A nanobody against an Lrp/AsnC ligand binding domain

The surface this nanobody covered was made of a helix, a beta strand and the loop between them, a mix of greasy side chains, charged groups and accessible backbone. It belonged to an Lrp/AsnC ligand binding domain-containing protein from Sphingomonadaceae. Nothing was tested at the bench, so all structures and binding effects here were computed predictions.

The target sequence, possibly one domain of the protein, was: MKQRFYVFMQCEPGHTYDVGMAIISQKRDYVADVSSVSGHWDLLLRIEIDNRKDVGRELAGALAGLEHVTRTETIVAYPIFDPDDVYFGEDGDP

The starting nanobody was: QVQLVESGGGLVQAGGSLRLSCGASGTGITVLWAGWYRQASGKQRELVASILIDGTTDYADSVKGRFTISRDNAKNTVYLQMNSLKPEDTAVYYCKAWIERGRVFRPYWGQGTQVTVSS

The two are predicted to dock like this:
């Protein structure tokens, strides 16, 4: 069973792309996509992670390894329906 | 819309060579990272080689010196040159790529291609 998180990131000016590249270079299989967003935030990560007991450690490890990130906010998404019934993006979840 | 298509798999004698290709199709795409995974029968899928858009490569210890990953950015194509093949290299090989389209980085998988190395 996968649990969905959204991680909003604020990046140092001019480093948004670099942070996105650093995220994918970590090769973590639970990152479903990385979006450049507008407003107060620069990046939005969609996280789909298996095994609830490792979630805090996994996310903390991923975020701690990133340079040029000035602020993060993590939101847990609890499905109103079955997690597989609601998809965002082109083809939904992997 | 975005698709990864592998080719180049097949049957080869031990000591032989194969070259796998993974072409990314779609309008307005950039391949940021690509990797080849393999899954032998009854085993977990493992990453054997990866390449970043800047050309930086990484290899599993089991294939170092025998496999070479490369990319042609103009064709959005990634290659795996497999030399000195051994029966233990027999597996389904999968291409994975992180692709930028618009302002989104998203991972894609190919369907896989069978590589069989006979002794």
């Amino acid at each position: 069973m996968k649990q969905r998180f959204y991680v909003f990131m604020q990046c140092e000016p001019g480093h948004t792309y670099d942070v996105g590249m650093a995220i994918i270079s970590q090769k973590r299989d639970y990152v479903a996509d990385v979006s450049s967003v507008s407003g107060h935030w620069d990046l939005l990560l969609r996280i789909e992670i298996d095994n609830r007991k490792d979630v805090g450690r996994e996310l903390a490890g991923a975020l701690a390894g990133l340079e040029h990130v000035t602020r993060t906010e993590t939101i847990v998404a609890y499905p109103i329906f079955d997690p597989d019934d609601v998809y965002f993006g082109e083809d939904g979840d992997p | 819309q975005v698709q990864l298509v592998e080719s180049g798999g097949g049957l080869v004698q031990a000591g032989g060579s194969l070259r796998l290709s993974c072409g990314a199709s779609g309008t307005g795409i950039t391949v940021l990272w690509a990797g080849w995974y393999r899954q032998a029968s009854g085993k977990q899928r493992e990453l054997v080689a990866s390449i970043l858009i800047d050309g930086t490569t990484d290899y599993a210890d089991s294939v170092k010196g025998r496999f070479t990953i490369s990319r042609d950015n103009a064709k959005n194509t990634v290659y795996l040159q497999m030399n000195s093949l051994k029966p233990e290299d027999t597996a389904v090989y999968y291409c994975k790529a992180w692709i930028e389209r618009g302002r989104v980085f998203r991972p894609y998988w190919g369907q896989g291609t069978q590589v069989t190395v006979s002794s």

Residues were numbered sequentially along each chain, without an antibody numbering scheme. The target's helix presented Tyr17, Gly20, Met21, Ile24 and Ser25, its loop Lys27 and Val31, and its strand Ala32 through Ser36. In each round, a script made one substitution in the parent, meaning the best design so far.

The first round's mutant, p.Leu32Val, was classified as strongly affinity-reducing in the prediction. The binder's Leu32, in CDR1, had rested against Met21 and Ile24 on the target's helix. With valine there, the complex could not be modelled with confidence. Valine is also hydrophobic, but it is shorter and branches closer to the backbone, so it may have been unable to reach this patch.

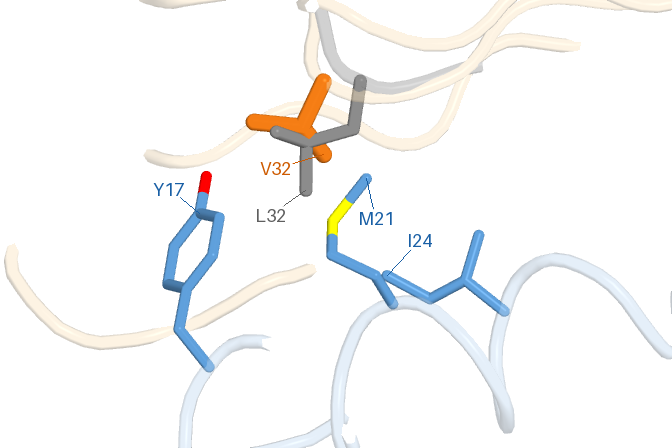
The p.Leu32Val substitution beside target Tyr17, Met21 and Ile24, with the old side chain gray, the new one orange and target residues blue. These views use one predicted model apiece and draw its polar contacts as dashes; a bond that most other predictions lack is treated as absent in the text.

Next, p.Arg106Tyr likely made the nanobody a much looser binder than the parent, according to the model. Arg106, in CDR3, had lain against the target's Asp33 and formed a salt bridge with it. The variant had no reliable placement on the target. Tyrosine carries no positive charge, and losing that pairing was a plausible cause.

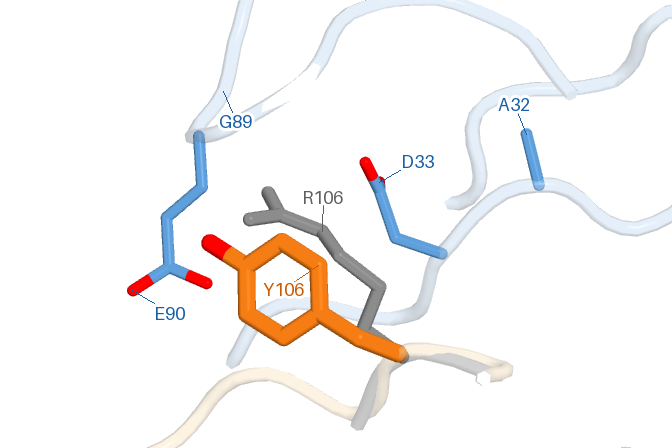
The p.Arg106Tyr variant laid onto the parent's pose, near target Ala32, Asp33, Gly89 and Glu90.

When p.Leu52Arg was assessed, the binder was predicted to underperform the parent. Leu52, in CDR2, had only grazed the target's Met21 and Ser25. Arginine made a hydrogen bond to Ser25, but the binder's Trp33 and Asp58 both lost hold of target Lys27, and its Phe105 left Met21. A long, positive side chain near that lysine may have disturbed more than one hydrogen bond could repay.

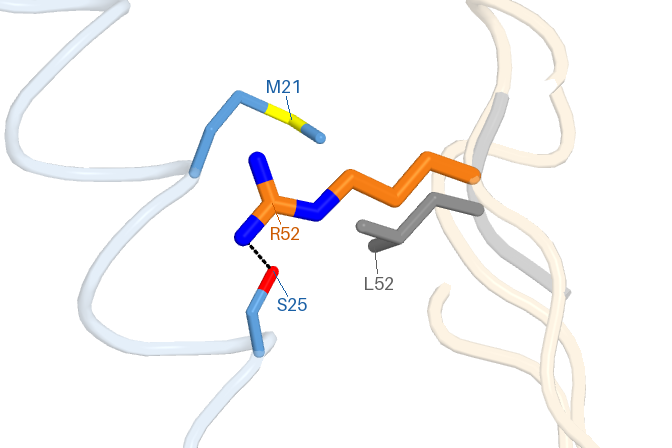
The p.Leu52Arg substitution with target Met21 and Ser25.

The following round examined p.Trp98Leu, which greatly diminished predicted binding. The binder's Trp98, in CDR3, had covered Ile24 and Val31, spanning the target's helix and loop. No dependable pose emerged with leucine. Hydrophobic character alone was apparently insufficient, and the breadth of the indole ring may have mattered.

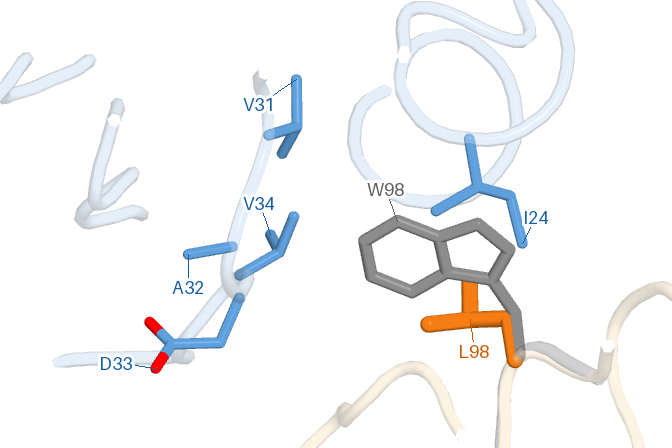
The p.Trp98Leu variant laid onto the parent's pose, with target Ile24 and Val31 through Val34.

In comparison to the parent, the binder carrying p.Arg103Thr showed a loss of predicted affinity. Arg103, in CDR3, had both leaned on the target's Ser36 and shared a backbone hydrogen bond with it. Threonine kept the bond, which needs no particular side chain, but gave up the packing, and the binder's Phe105 lost contact with Met21. Arginine's length seemed to help seat the loop.

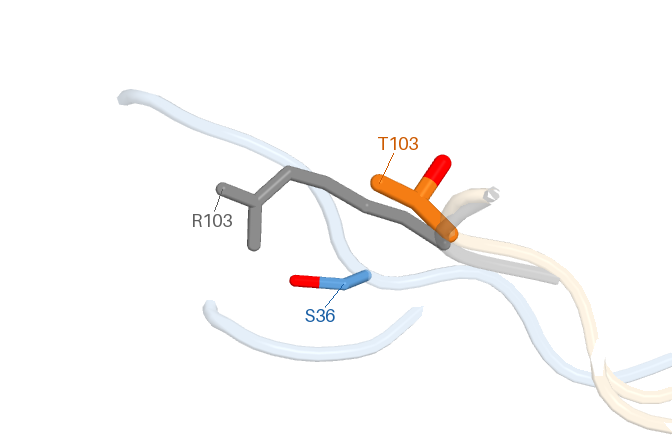
The p.Arg103Thr substitution with target Ser36.

For p.Asp58Ala, the prediction was a far worse binder. The binder's Asp58, in CDR2, had formed a salt bridge with target Lys27, which alanine cannot do. The modelled complex became too uncertain to read, leaving it open whether the cause was that lost pairing or some other effect on CDR2.

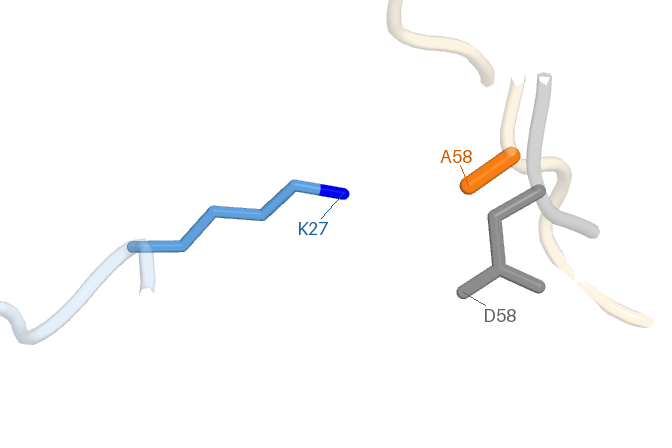
The p.Asp58Ala substitution with target Lys27.

The mutant p.Glu100Ile was classed as sharply affinity-reducing by the model. Glu100, in CDR3, had packed against the target's Tyr17 and hydrogen-bonded to it. Isoleucine yielded no trustworthy pose. A branched hydrocarbon may have suited this spot less well than a flexible, polar side chain. The starting design remained the parent.

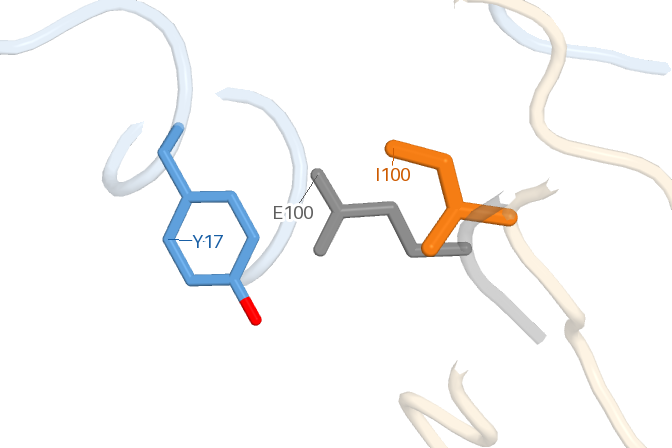
The p.Glu100Ile substitution with target Tyr17.

Relative to the parent, p.Phe105Trp likely made the nanobody a tighter binder in the model. Phe105, in CDR3, had nestled among the target's Tyr17, Gly20, Met21, Ile24 and Val34, with a backbone hydrogen bond to Val34. Tryptophan kept all of this, and the binder's Trp98 now reached Val34 too. Glycine leaves room on a helix surface, and the larger ring probably filled the space over Gly20 better. The salt bridge from binder Asp58 to Lys27 and the hydrogen bond from binder Glu100 to Tyr17 both disappeared, so neither was indispensable here. This variant became the parent.

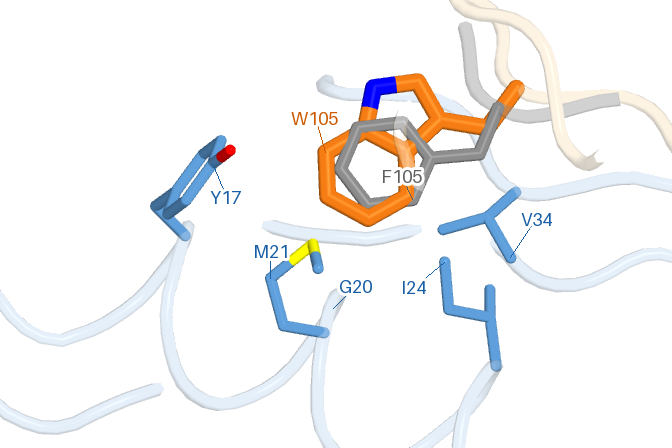
The p.Phe105Trp substitution among target Tyr17, Gly20, Met21, Ile24 and Val34.

With p.Trp33Leu assessed, the binder was expected to outperform the parent. The binder's Trp33, in CDR1, had lain against target Lys27, whereas leucine settled on Ile24. It thus joined the binder's Leu32, Trp98 and Trp105 around the same isoleucine, and probably sealed that hydrophobic cluster better. The substitution was carried forward alongside p.Phe105Trp.

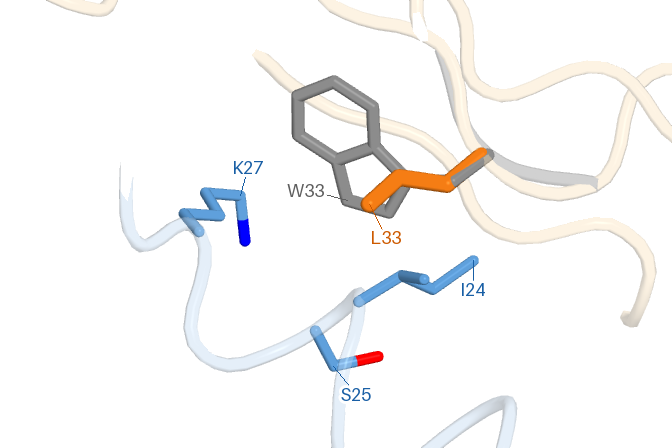
The p.Trp33Leu substitution with target Ile24, Ser25 and Lys27.

Then p.Pro107Thr was examined, and predicted binding was diminished by it. Pro107, in CDR3, had only skimmed the target's Val31 and Ala32. Threonine, which has the backbone NH that proline lacks, made a backbone hydrogen bond with Ala32. The binder's Leu33 also gained Lys27 and its Trp98 gained Ala32, but its Leu32 lost Met21 and its Val104 lost a contact with Asp33. Proline's rigidity may have held the loop in a better overall position.

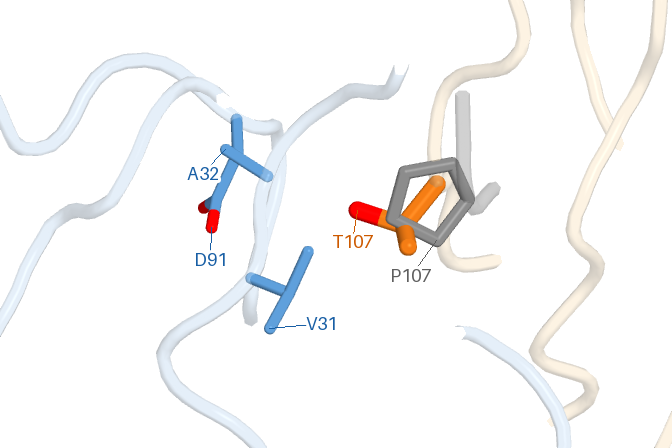
The p.Pro107Thr substitution with target Val31, Ala32 and Asp91.

Compared with the parent, the binder carrying p.Leu52Thr showed essentially no change in predicted affinity. Threonine packed against target Met21, where leucine had only brushed Met21 and Ser25. Closer contact at this fringe apparently added little, and the parent was retained.

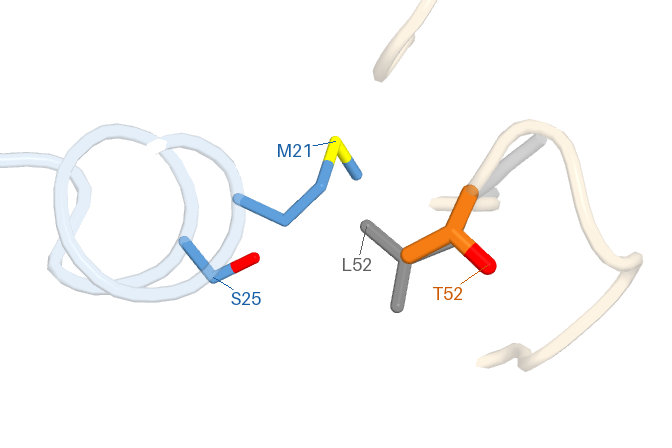
The p.Leu52Thr substitution with target Met21 and Ser25.

With p.Leu32Gly came a much worse binder, by prediction. Glycine offered no lasting contact in place of leucine's hold on target Met21 and Ile24. The binder's Leu33 picked up Lys27, while its Trp98 lost Val34. Together with the valine result, this suggested that the position needed enough side chain to reach the helix.

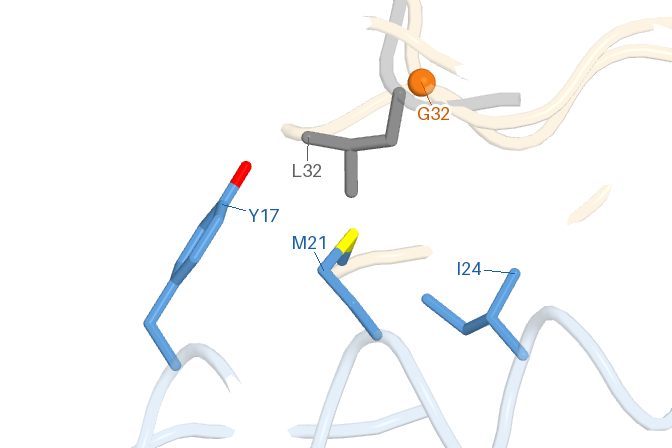
The p.Leu32Gly substitution with target Tyr17, Met21 and Ile24.

The computed classification for the mutant p.Trp98Asp was affinity-reducing. In this parent, Trp98 spread across the target's Ile24, Val31, Asp33 and Val34. Aspartate retained only Ile24, though the binder's Leu33 gained Lys27. Like leucine earlier, it was probably too small to cover the site. Its penalty was milder, but the parents differed, so the two replacements could not be compared directly.

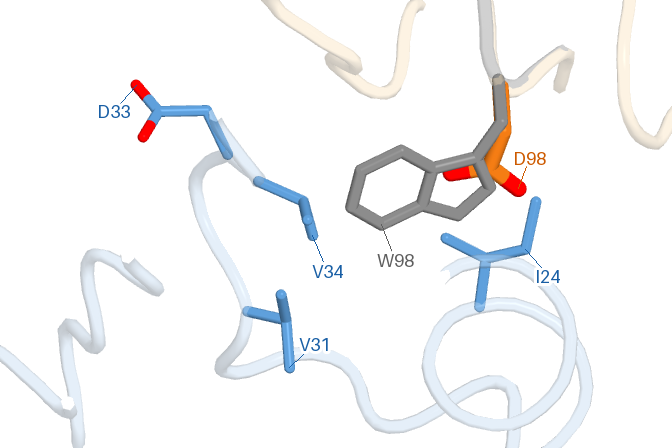
The p.Trp98Asp substitution with target Ile24, Val31, Asp33 and Val34.

Next, p.Leu33Gly likely made the nanobody a looser binder than the parent, as modelled. Leucine's packing on target Ile24 vanished, and glycine made no persistent contact of its own. Having fared better than both tryptophan and glycine, leucine appeared to be about the right size for this spot.

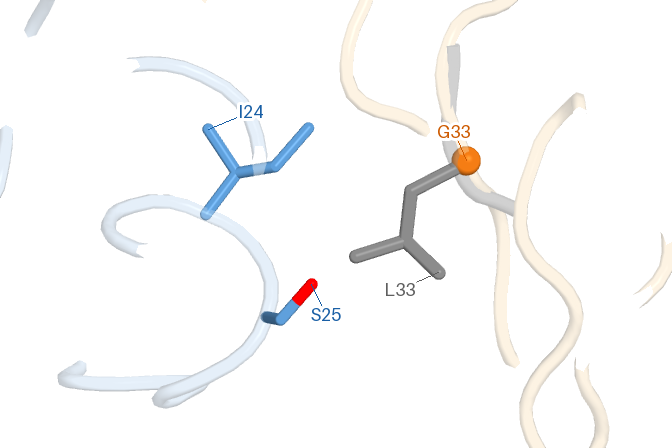
The p.Leu33Gly substitution with target Ile24 and Ser25.

On assessment of p.Val104His, the binder was predicted to perform like the parent. Val104, in CDR3, had rested on the target's Asp33. Histidine kept that contact and added hydrogen bonds to Asp33 and Ser35, while the binder's Pro107 gained Ala32 and its Trp98 lost Asp33. The new bonds may simply have replaced those these polar groups would make with water. The parent stayed.

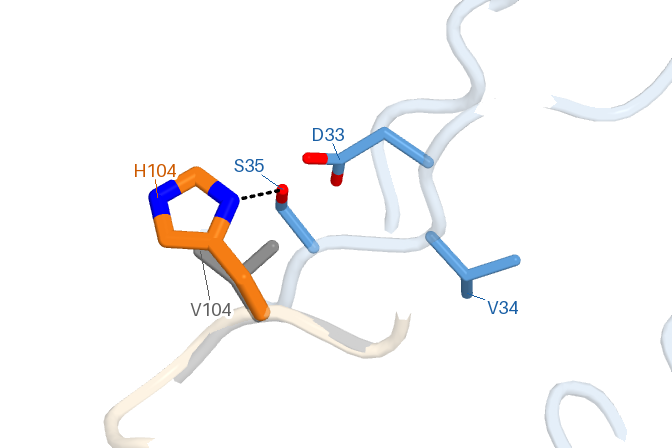
The p.Val104His substitution with target Asp33, Val34 and Ser35.

Another round examined p.Val104Thr, and predicted binding was essentially unaffected. Threonine, close to valine in shape, preserved the packing on target Asp33 and added a hydrogen bond to Ser35. As with histidine, the extra polar contact brought no clear benefit, and valine was kept.

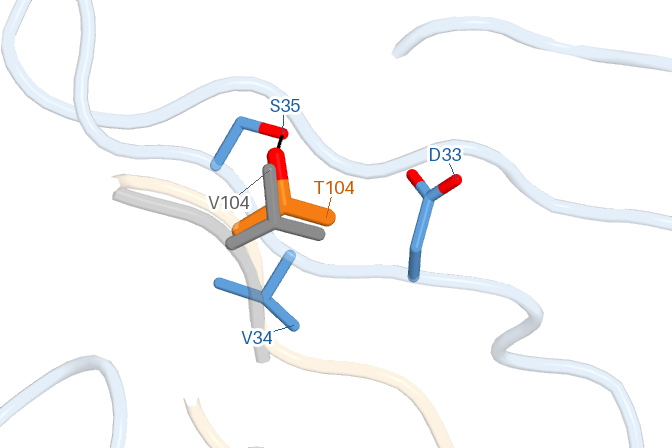
The p.Val104Thr substitution with target Asp33, Val34 and Ser35.

Against the parent, the binder carrying p.Leu52Val showed no real change in computed affinity. Valine kept a faint touch on target Met21 but none on Ser25, and the binder's Val104 slipped off Asp33. Neither loss seemed to matter much.

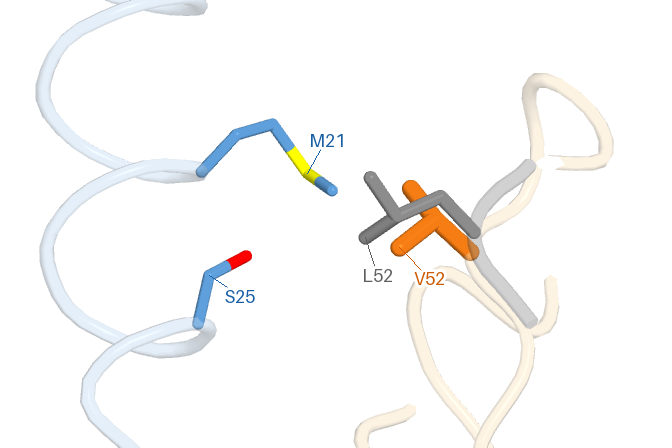
The p.Leu52Val substitution with target Met21 and Ser25.

For p.Leu52Met, the forecast was no appreciable change in binding. Methionine is more flexible than leucine, yet it made the same glancing contact with the target's Met21 and Ser25, so the parent stood.

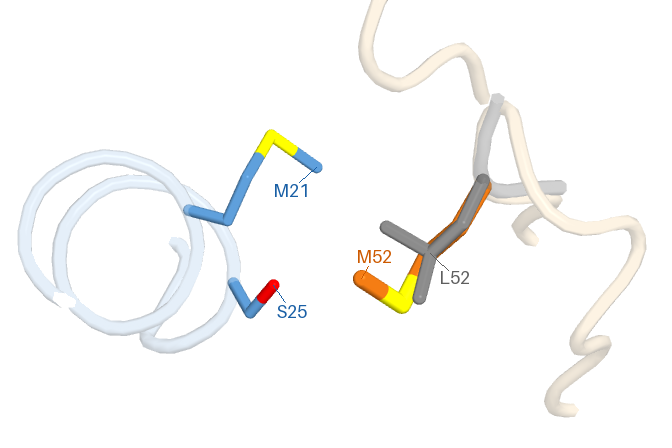
The p.Leu52Met substitution with target Met21 and Ser25.

The mutant p.Leu52Ile was classified as affinity-neutral in the prediction. Isoleucine, like leucine, just brushed target Met21 and Ser25. Every uncharged replacement tried here had been tolerated, as would be expected at the rim of an interface, and leucine stayed.

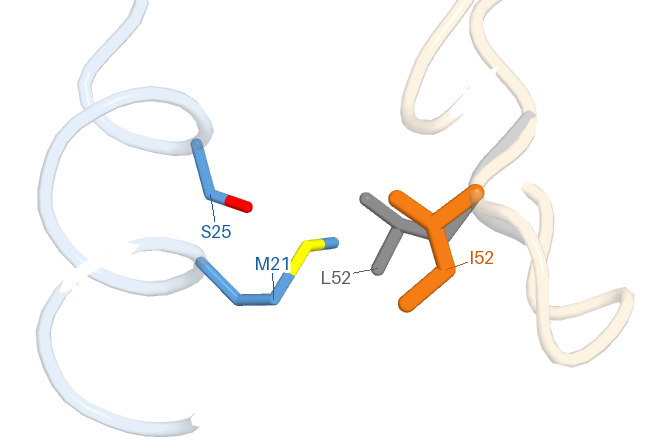
The p.Leu52Ile substitution with target Met21 and Ser25.

The best design overall was p.Trp33Leu/p.Phe105Trp. It was predicted to bind far better than the starting nanobody, and its interface was modelled with confidence.

Its sequence was: QVQLVESGGGLVQAGGSLRLSCGASGTGITVLLAGWYRQASGKQRELVASILIDGTTDYADSVKGRFTISRDNAKNTVYLQMNSLKPEDTAVYYCKAWIERGRVWRPYWGQGTQVTVSS

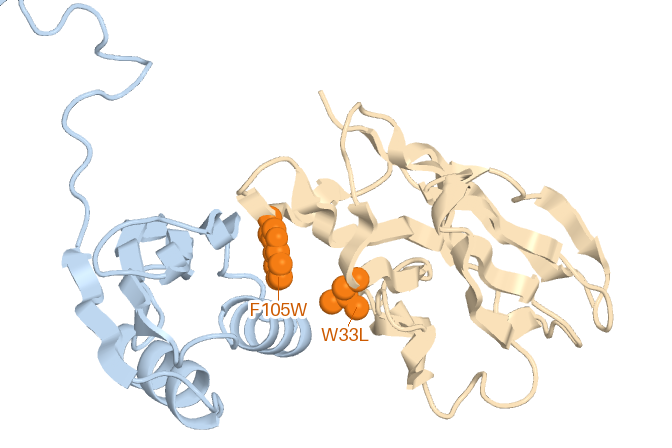
The whole final complex, with the target pale blue, the binder pale orange and the side chains changed by p.Trp33Leu/p.Phe105Trp as orange spheres.

Above all, the predictions favored close hydrophobic packing around the target's Ile24. That meant tryptophan at binder position 105, over Gly20 between helix and strand, and another at 98, stretching to Val31 and Val34. Leucines at binder positions 32 and 33 completed the cluster, and the framework's Leu47, never varied, rested on target Lys27. Along the strand, the favored design made backbone hydrogen bonds from Arg103 to target Ser36 and from Trp105 to target Val34. Its Arg106 paired with Asp33, despite lying near the target's like-charged Arg46.

The predictions also favored keeping the binder's Pro107, Asp58 and Glu100, although the final contacts did not explain the need for the two acids. Position 52 accepted various uncharged side chains, and 104 accepted valine, threonine or histidine. The changes to avoid were shrinking the side chains at 32, 98 or 103, stripping 33 to glycine, removing the charge at 106, placing arginine at 52, and trading established packing for a new hydrogen bond at the edge.